# Side-chain changes in a nanobody against a putative pterin-4-alpha-carbinolamine dehydratase

The target is a putative pterin-4-alpha-carbinolamine dehydratase, possibly one domain of the full protein. The binder is a 124-residue nanobody, numbered sequentially rather than by an antibody scheme.

Target sequence: MATQTPEPQSPETLTKKKCEPCEGGVDPYTREQSEAQLKNLPGWKLTDDGQRIRKQWTVKDFMAGMDFFNKCAEVAEADGHHPDLHIEGYRNASVELWTHAIGGLSENDFILAAKIDQLPIETKE

Starting nanobody: QVQLVESGGGLVQTGDSLRLSCAASGRTRSTFTMGWFRQAPGKERELVAAISSLLGKEYYADFAKGRFTISRDNAKNMLYLRMSSLKPEDTAVYYCAASYAVVISTKAEDYDYWGQGTQVTVSS

The two are predicted to dock like this:
Amino acid sequence: MATQTPEPQSPETLTKKKCEPCEGGVDPYTREQSEAQLKNLPGWKLTDDGQRIRKQWTVKDFMAGMDFFNKCAEVAEADGHHPDLHIEGYRNASVELWTHAIGGLSENDFILAAKIDQLPIETKE
Amino acid sequence: QVQLVESGGGLVQTGDSLRLSCAASGRTRSTFTMGWFRQAPGKERELVAAISSLLGKEYYADFAKGRFTISRDNAKNMLYLRMSSLKPEDTAVYYCAASYAVVISTKAEDYDYWGQGTQVTVSS
Repeated sequence: MATQTPEPQSPETLTKKKCEPCEGGVDPYTREQSEAQLKNLPGWKLTDDGQRIRKQWTVKDFMAGMDFFNKCAEVAEADGHHPDLHIEGYRNASVELWTHAIGGLSENDFILAAKIDQLPIETKE
Repeated sequence: QVQLVESGGGLVQTGDSLRLSCAASGRTRSTFTMGWFRQAPGKERELVAAISSLLGKEYYADFAKGRFTISRDNAKNMLYLRMSSLKPEDTAVYYCAASYAVVISTKAEDYDYWGQGTQVTVSS
């Protein structure tokens, strides 16, 4: 009997989950698994090394980026999983996700990406 | 795990007010969305009101608008439903529910944690 490969999760499924501690022995998502999951997370891109996911916005102004990141911080602290946050050129905001303990991507990265997509952000039209 | 315990139900008369309370305990930090559902005999469980304190949003079913108020005290881990101008059709078991999602859902299957319910009976 062939084993079933886990199916990519919908944004609705991901946002209902809480990030769990990623302790020892967990294999990172492969590039193929990551790409399949990203089809459900529009705007998130896999990095060239396949180890991180990233999304970028051009925000309305610097404070719009900071307000968005403060909400990102609230989700991250509650779930115990933290993104890299960048504002460059005062309006170029980006979020990068990865799981340090395994040197790559875990389900937590996709859970947090889905929750971040629910947060309000004022962008330049 | 999150545990939810409702209180404040009872028998009241048409036109009365009642406040339901829900005490949350356990790992409550990630429950961004909470709500009140109700289930009358022979009916499906339906959303009464919900709140996402992170987004600053509240939802009320049409029957609740203008009569019911949801509020949440994160410091005390309490959810409240103040019900006024109660009618016999409000008779139901009221449930507190919580979800990890940030955006409010009206579907019961989207909530992960539930209390045991508290009975509200409104007599004529």

The target site is mostly helical, including Lys16, Lys71, Glu74, Val75, Glu77, Ala78, Lys115 and Gln118, with Lys17, Lys18, Leu119 and Pro120 in loops. Below, residues belong to the nanobody unless labelled as the target's. Each round modifies the current lead, initially the starting design. All structures and outcomes come from computer prediction, not from experiment.

## Round 1: alanine in place of Ser30 and Val103, lysine in place of Asp110

Predicted affinity falls below that of the starting design. In CDR1, Ser30 hydrogen-bonds to target Asp79 and the Ala78 backbone. In CDR3, Val103 touches target Gln118, and Asp110 forms a salt bridge with target Lys16. The variant cannot be placed reliably, but losing a hydroxyl and setting lysine against lysine are plausible costs.

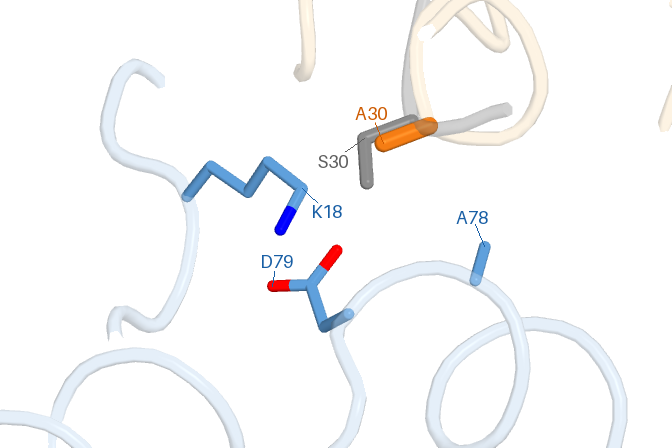
Alanine in place of Ser30 near target Lys18, Ala78 and Asp79, with the old side chain gray, the new one orange and target residues blue. Here and below, any dashes link polar atoms that lie close in one sampled model; the text goes by what most predictions agree on, which may be fewer bonds.

## Round 2: leucine in place of Phe32, aspartate in place of Gly56

The computed outcome is positive for binding, and this pair becomes the current lead. Leucine keeps phenylalanine's nonpolar contacts with target Val75 and Ala78, so a ring appears unnecessary. Asp56, in CDR2, has no steady partner. Arg29 gains a salt bridge with target Glu74, while Ser30 loses contact with target Lys18.

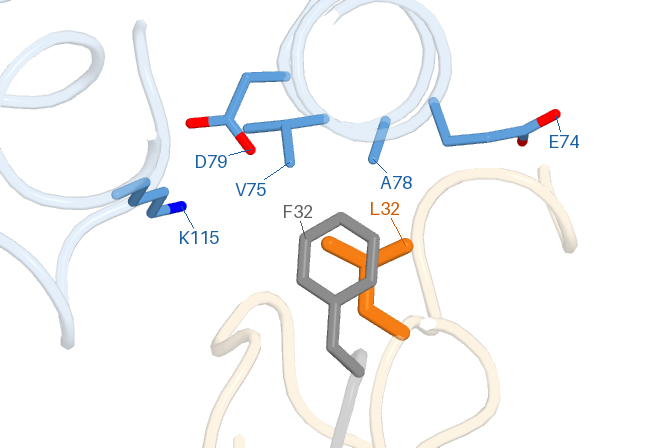
Leucine in place of Phe32, with target Glu74, Val75 and Ala78.

## Round 3: valine in place of Ser30, glycine in place of Leu32, glutamate in place of Asp110

Modelled binding deteriorates sharply, and no dependable complex emerges. Valine cannot make serine's side-chain hydrogen bond, and glycine leaves nothing to cover target Val75 and Ala78. Glutamate keeps the charge suited to target Lys16 but lengthens its reach.

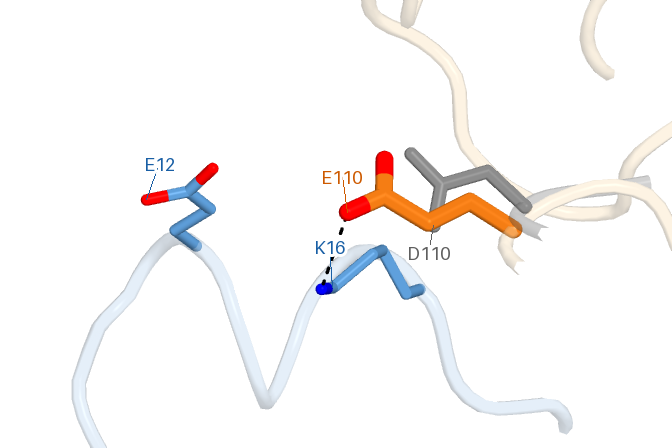
Glutamate in place of Asp110, with target Glu12 and Lys16.

## Round 4: aspartate in place of Ser30 and Tyr100

The predicted grip is far looser, and the binding position is uncertain. In the lead, Ser30 bonds to the target's Ala78 backbone and Tyr100, in CDR3, rests against target Lys18. New acids may be repelled by target Asp79 despite the nearby lysines.

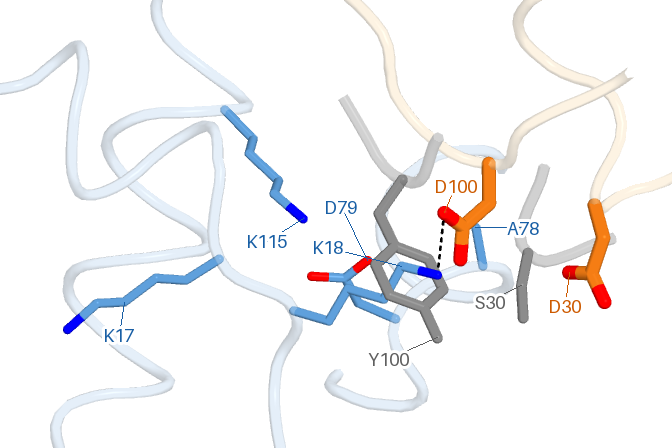
Aspartate in place of Tyr100 and Ser30, with target Lys18, Ala78 and Asp79.

## Round 5: isoleucine in place of Tyr100, proline in place of Asp112

Computed engagement is comparable, so the lead stays. Isoleucine retains the contact with target Lys18, suggesting that a nonpolar chain can stand in for the ring. Position 112 has no steady contact before or after.

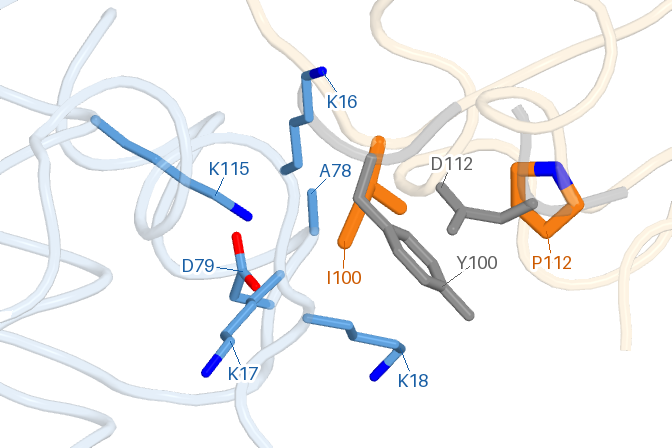
Isoleucine in place of Tyr100 and proline in place of Asp112, with target Lys16, Lys17 and Lys18.

## Round 6: lysine in place of Leu32, arginine in place of Asp112

With these changes, binding is expected to weaken greatly. No reliable arrangement is found. Asp112 has no target partner to lose, so a charge at position 32, facing nonpolar target Val75 and Ala78, is the likelier cause.

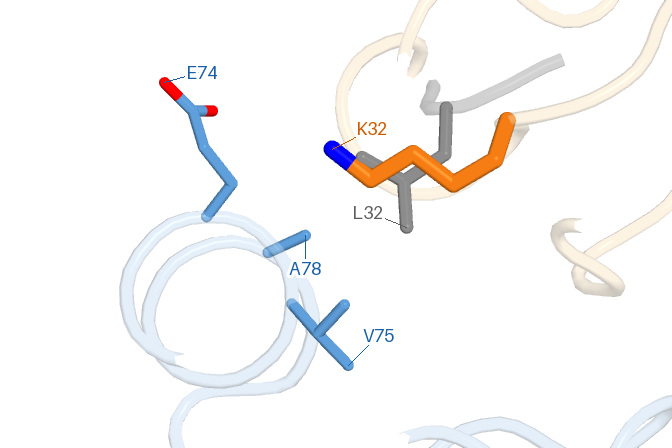
Lysine in place of Leu32, with target Glu74, Val75 and Ala78.

## Round 7: valine in place of Thr33, phenylalanine in place of Tyr100

Predicted affinity improves, and both changes enter the lead. Each removes a hydroxyl. Phe100 lies against target Lys18 as tyrosine does, and position 33 stays without a steady partner. The contacts do not explain the gain.

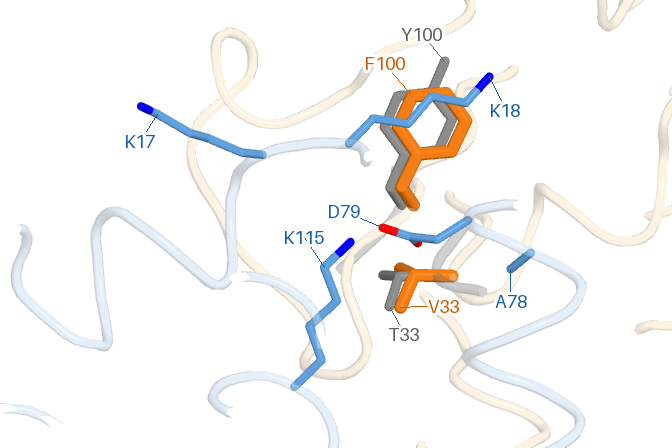
Phenylalanine in place of Tyr100 and valine in place of Thr33, with target Lys17, Lys18 and Ala78.

## Round 8: glutamate in place of Lys57, tyrosine in place of Phe100

The computed outcome is flat, and neither change is kept. Tyrosine adds a contact with target Lys17 and a hydrogen bond to the target's Lys18 backbone, while Arg27 no longer sits near that like-charged lysine. Position 57, in CDR2, makes no steady contact either way.

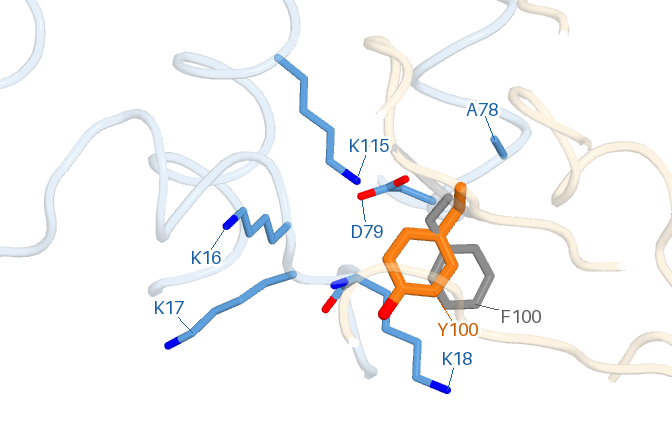
Tyrosine in place of Phe100, with target Lys17 and Lys18.

## Round 9: valine in place of Thr31, tryptophan in place of Phe100, alanine in place of Asp112

Modelled binding improves, and all three changes carry forward. Trp100 extends the contact from target Lys18 to Lys17, and its backbone hydrogen-bonds to target Lys115. The broad ring probably suits the lysines' hydrocarbon stems, although Val31 and Ala112 could contribute without steady contacts. Arg27 and Ser30 lose their bonds to the target backbone, and Arg29 its bridge to target Glu74.

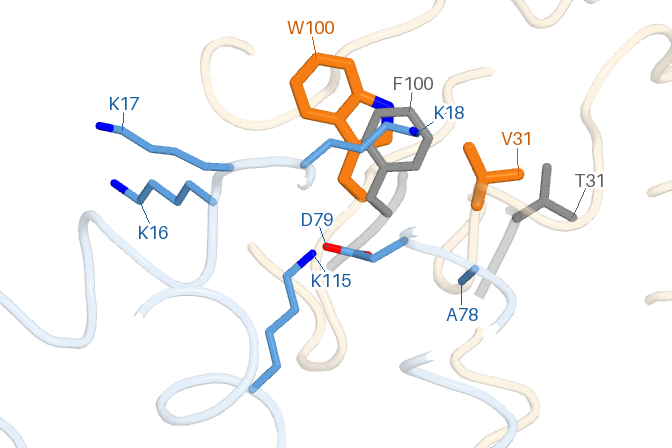
Tryptophan in place of Phe100 and valine in place of Thr31, with target Lys17, Lys18 and Lys115.

## Round 10: threonine in place of Ser30, serine in place of Leu32

The predicted grip is much looser, with no trustworthy placement. Ser30 only grazes target Lys18 and Ala78 in the lead, whereas Leu32 covers target Val75 and Ala78. Small, polar serine probably fills that role poorly, though threonine may share the cost.

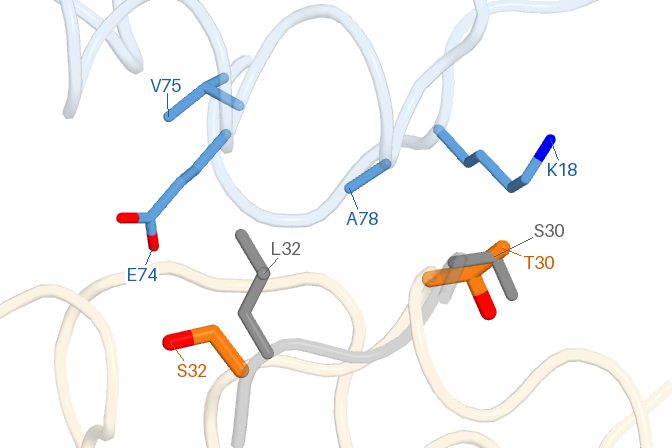
Threonine in place of Ser30 and serine in place of Leu32, with target Lys18, Val75 and Ala78.

## Round 11: glutamate in place of Lys57, threonine in place of Ser105

Computed engagement improves, and this variant becomes the lead. Neither position contacts the target steadily, before or after. However, Leu55 now meets target Pro120 and Val102 meets target Val75, which suggests an indirect effect on how CDR2 and CDR3 sit.

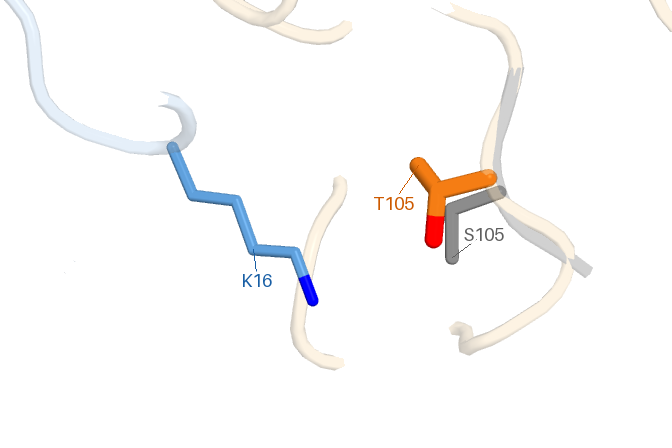
Threonine in place of Ser105, with target Lys16.

## Round 12: threonine in place of Ser30, glutamate in place of Leu54, arginine in place of Leu55

Binding is expected to weaken markedly. Leu54 lies against target Lys71 and Glu74, and its replacement brings a like charge beside that glutamate. Arg55 trades the contact with target Pro120 for a hydrogen bond to the target's Gln118 backbone. Thr30 touches target Lys18. New salt bridges from Arg29 and Asp56 apparently cannot compensate, and Val102 leaves target Val75.

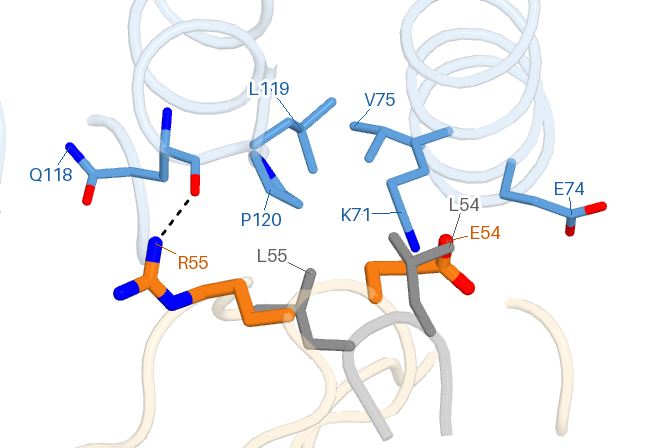
Glutamate in place of Leu54 and arginine in place of Leu55, with target Lys71, Glu74, Gln118 and Pro120.

## Round 13: glutamine in place of Ser30, aspartate in place of Leu32

Predicted affinity drops steeply. Gln30 reaches target Lys18, but Asp32 gives up both target Val75 and Ala78. A short, charged side chain appears ill suited to this nonpolar patch.

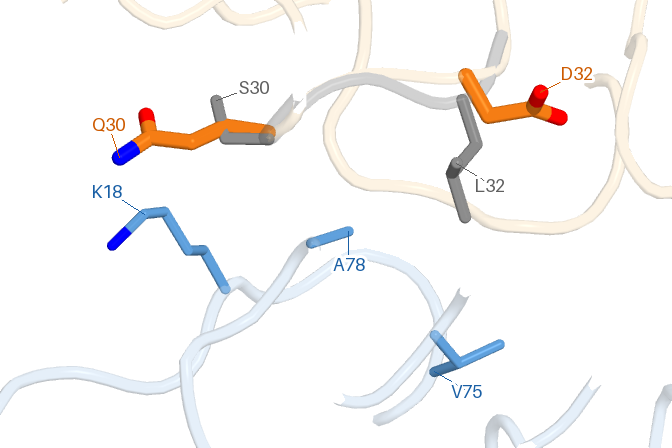
Glutamine in place of Ser30 and aspartate in place of Leu32, with target Lys18, Val75 and Ala78.

## Round 14: tryptophan in place of Arg27, phenylalanine in place of Leu55, glutamine in place of Trp100

The computed outcome is strongly negative. Trp27 removes a like charge near target Lys18 but finds no partner, and Phe55 adds target Leu119 to its Pro120 contact. Gln100 keeps tryptophan's partners and adds target Lys16, though with less nonpolar surface. That reduction may matter, as may the loss of Arg29's salt bridge with target Glu77.

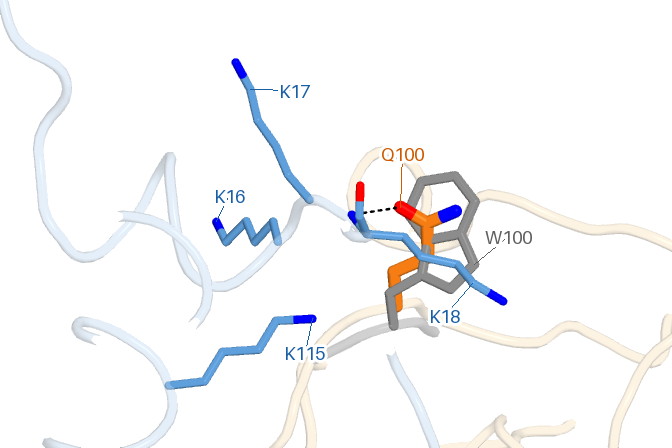
Glutamine in place of Trp100, with target Lys16, Lys17, Lys18 and Lys115.

## Round 15: arginine in place of Leu54, histidine in place of Val103

Modelled binding deteriorates severely, and the complex is too uncertain to read. Arginine could be repelled by target Lys71, which leucine touches. Histidine is bulkier and more polar than the valine beside target Gln118.

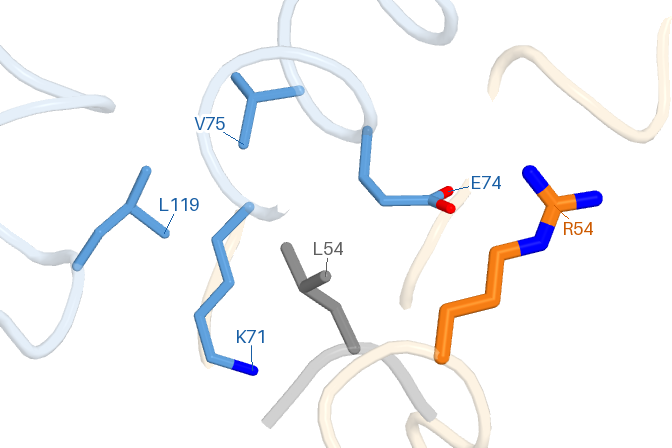
Arginine in place of Leu54, with target Lys71 and Glu74.

## Round 16: threonine in place of Ser30, valine in place of Trp100

The predicted grip is far looser. Thr30 settles against target Lys18, and Val100 keeps all of tryptophan's partners, so lost contacts do not explain the result. Valine's smaller surface or threonine's added branch could be responsible.

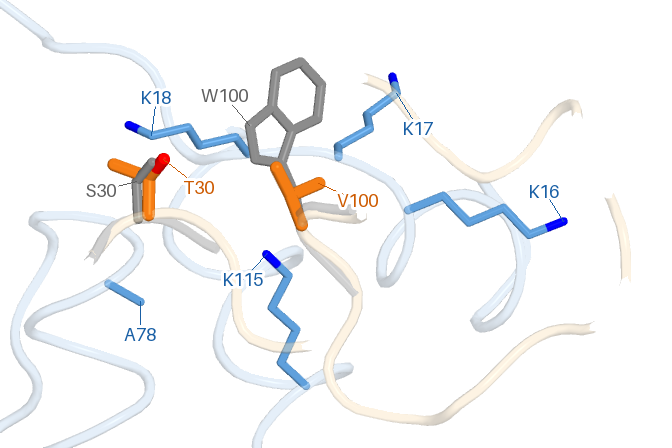
Valine in place of Trp100 and threonine in place of Ser30, with target Lys17, Lys18 and Lys115.

## Round 17: tryptophan in place of Leu55, phenylalanine in place of Ala101

Computed engagement is reduced. Trp55 spreads from target Pro120 onto Lys71 and Leu119, and Phe101 meets target Lys16 where alanine only brushes target Thr15. The added bulk may shift the interface: Arg29 loses target Glu77, Leu54 loses target Lys71, and Trp100 swaps its bond with target Lys115 for one to the Lys16 backbone.

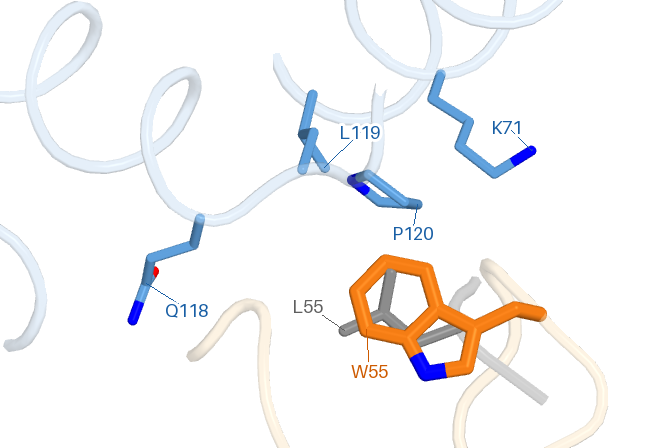
Tryptophan in place of Leu55, with target Lys71, Leu119 and Pro120.

## Round 18: glutamine in place of Trp100, leucine in place of Thr105

Binding is expected to weaken substantially. Gln100 retains target Lys18 and the backbone bond to target Lys115 but loses target Lys17. Leu105 gains target Lys16, while Leu55 leaves target Pro120. Losing the ring is again a plausible cause, but it is not isolated.

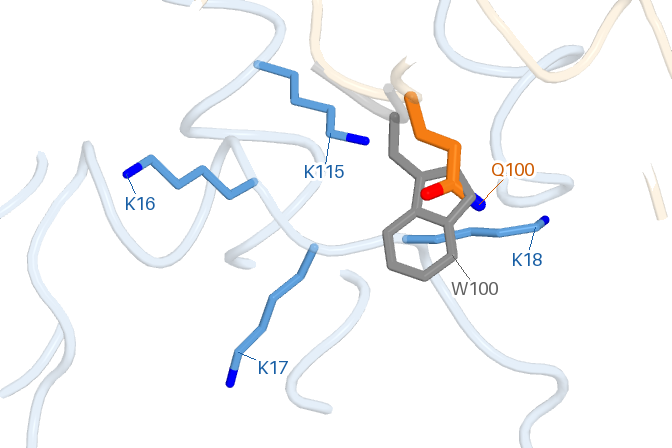
Glutamine in place of Trp100, with target Lys17, Lys18 and Lys115.

## The final design

The best design is the lead from round 11, whose confidently modelled interface is predicted to bind far better than the starting one. It carries Val31, Leu32, Val33, Asp56, Glu57, Trp100, Thr105 and Ala112.

Final nanobody: QVQLVESGGGLVQTGDSLRLSCAASGRTRSVLVMGWFRQAPGKERELVAAISSLLDEEYYADFAKGRFTISRDNAKNMLYLRMSSLKPEDTAVYYCAASWAVVITTKAEDYAYWGQGTQVTVSS

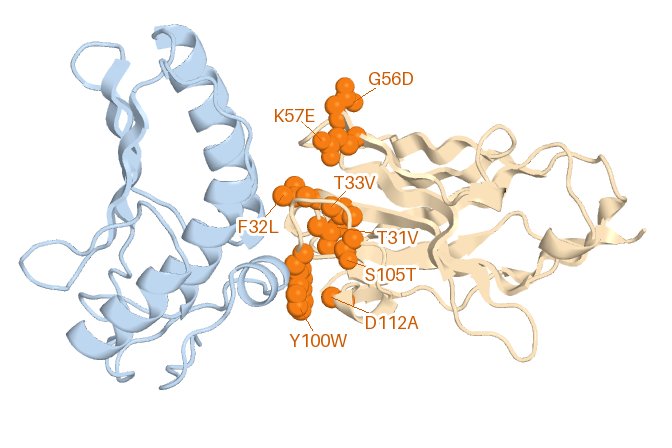
The whole final complex, with the target pale blue, the nanobody pale orange and side chains that differ from the start as orange spheres.

## What this target wants from a binder

Because every round combines changes, individual preferences are inferences. The predictions favor a nonpolar residue such as leucine at position 32, over target Val75 and Ala78, and a sizeable, mostly nonpolar one at position 100, with tryptophan against target Lys17 and Lys18 in the best design. Leu54, Leu55, Val102 and Val103 supply further packing along the target's stretches from Lys71 to Val75 and Lys115 to Pro120. Arg29 and Asp110 provide opposite charges for target Glu77 and Lys16.

The predictions disfavor variants with glycine, serine or a charge at 32, a charge at 54, arginine or an aromatic ring at 55, or aspartate, glutamine or valine at 100. Every variant that replaces Ser30 also fares worse, so serine is the safer choice there despite its faint final contacts.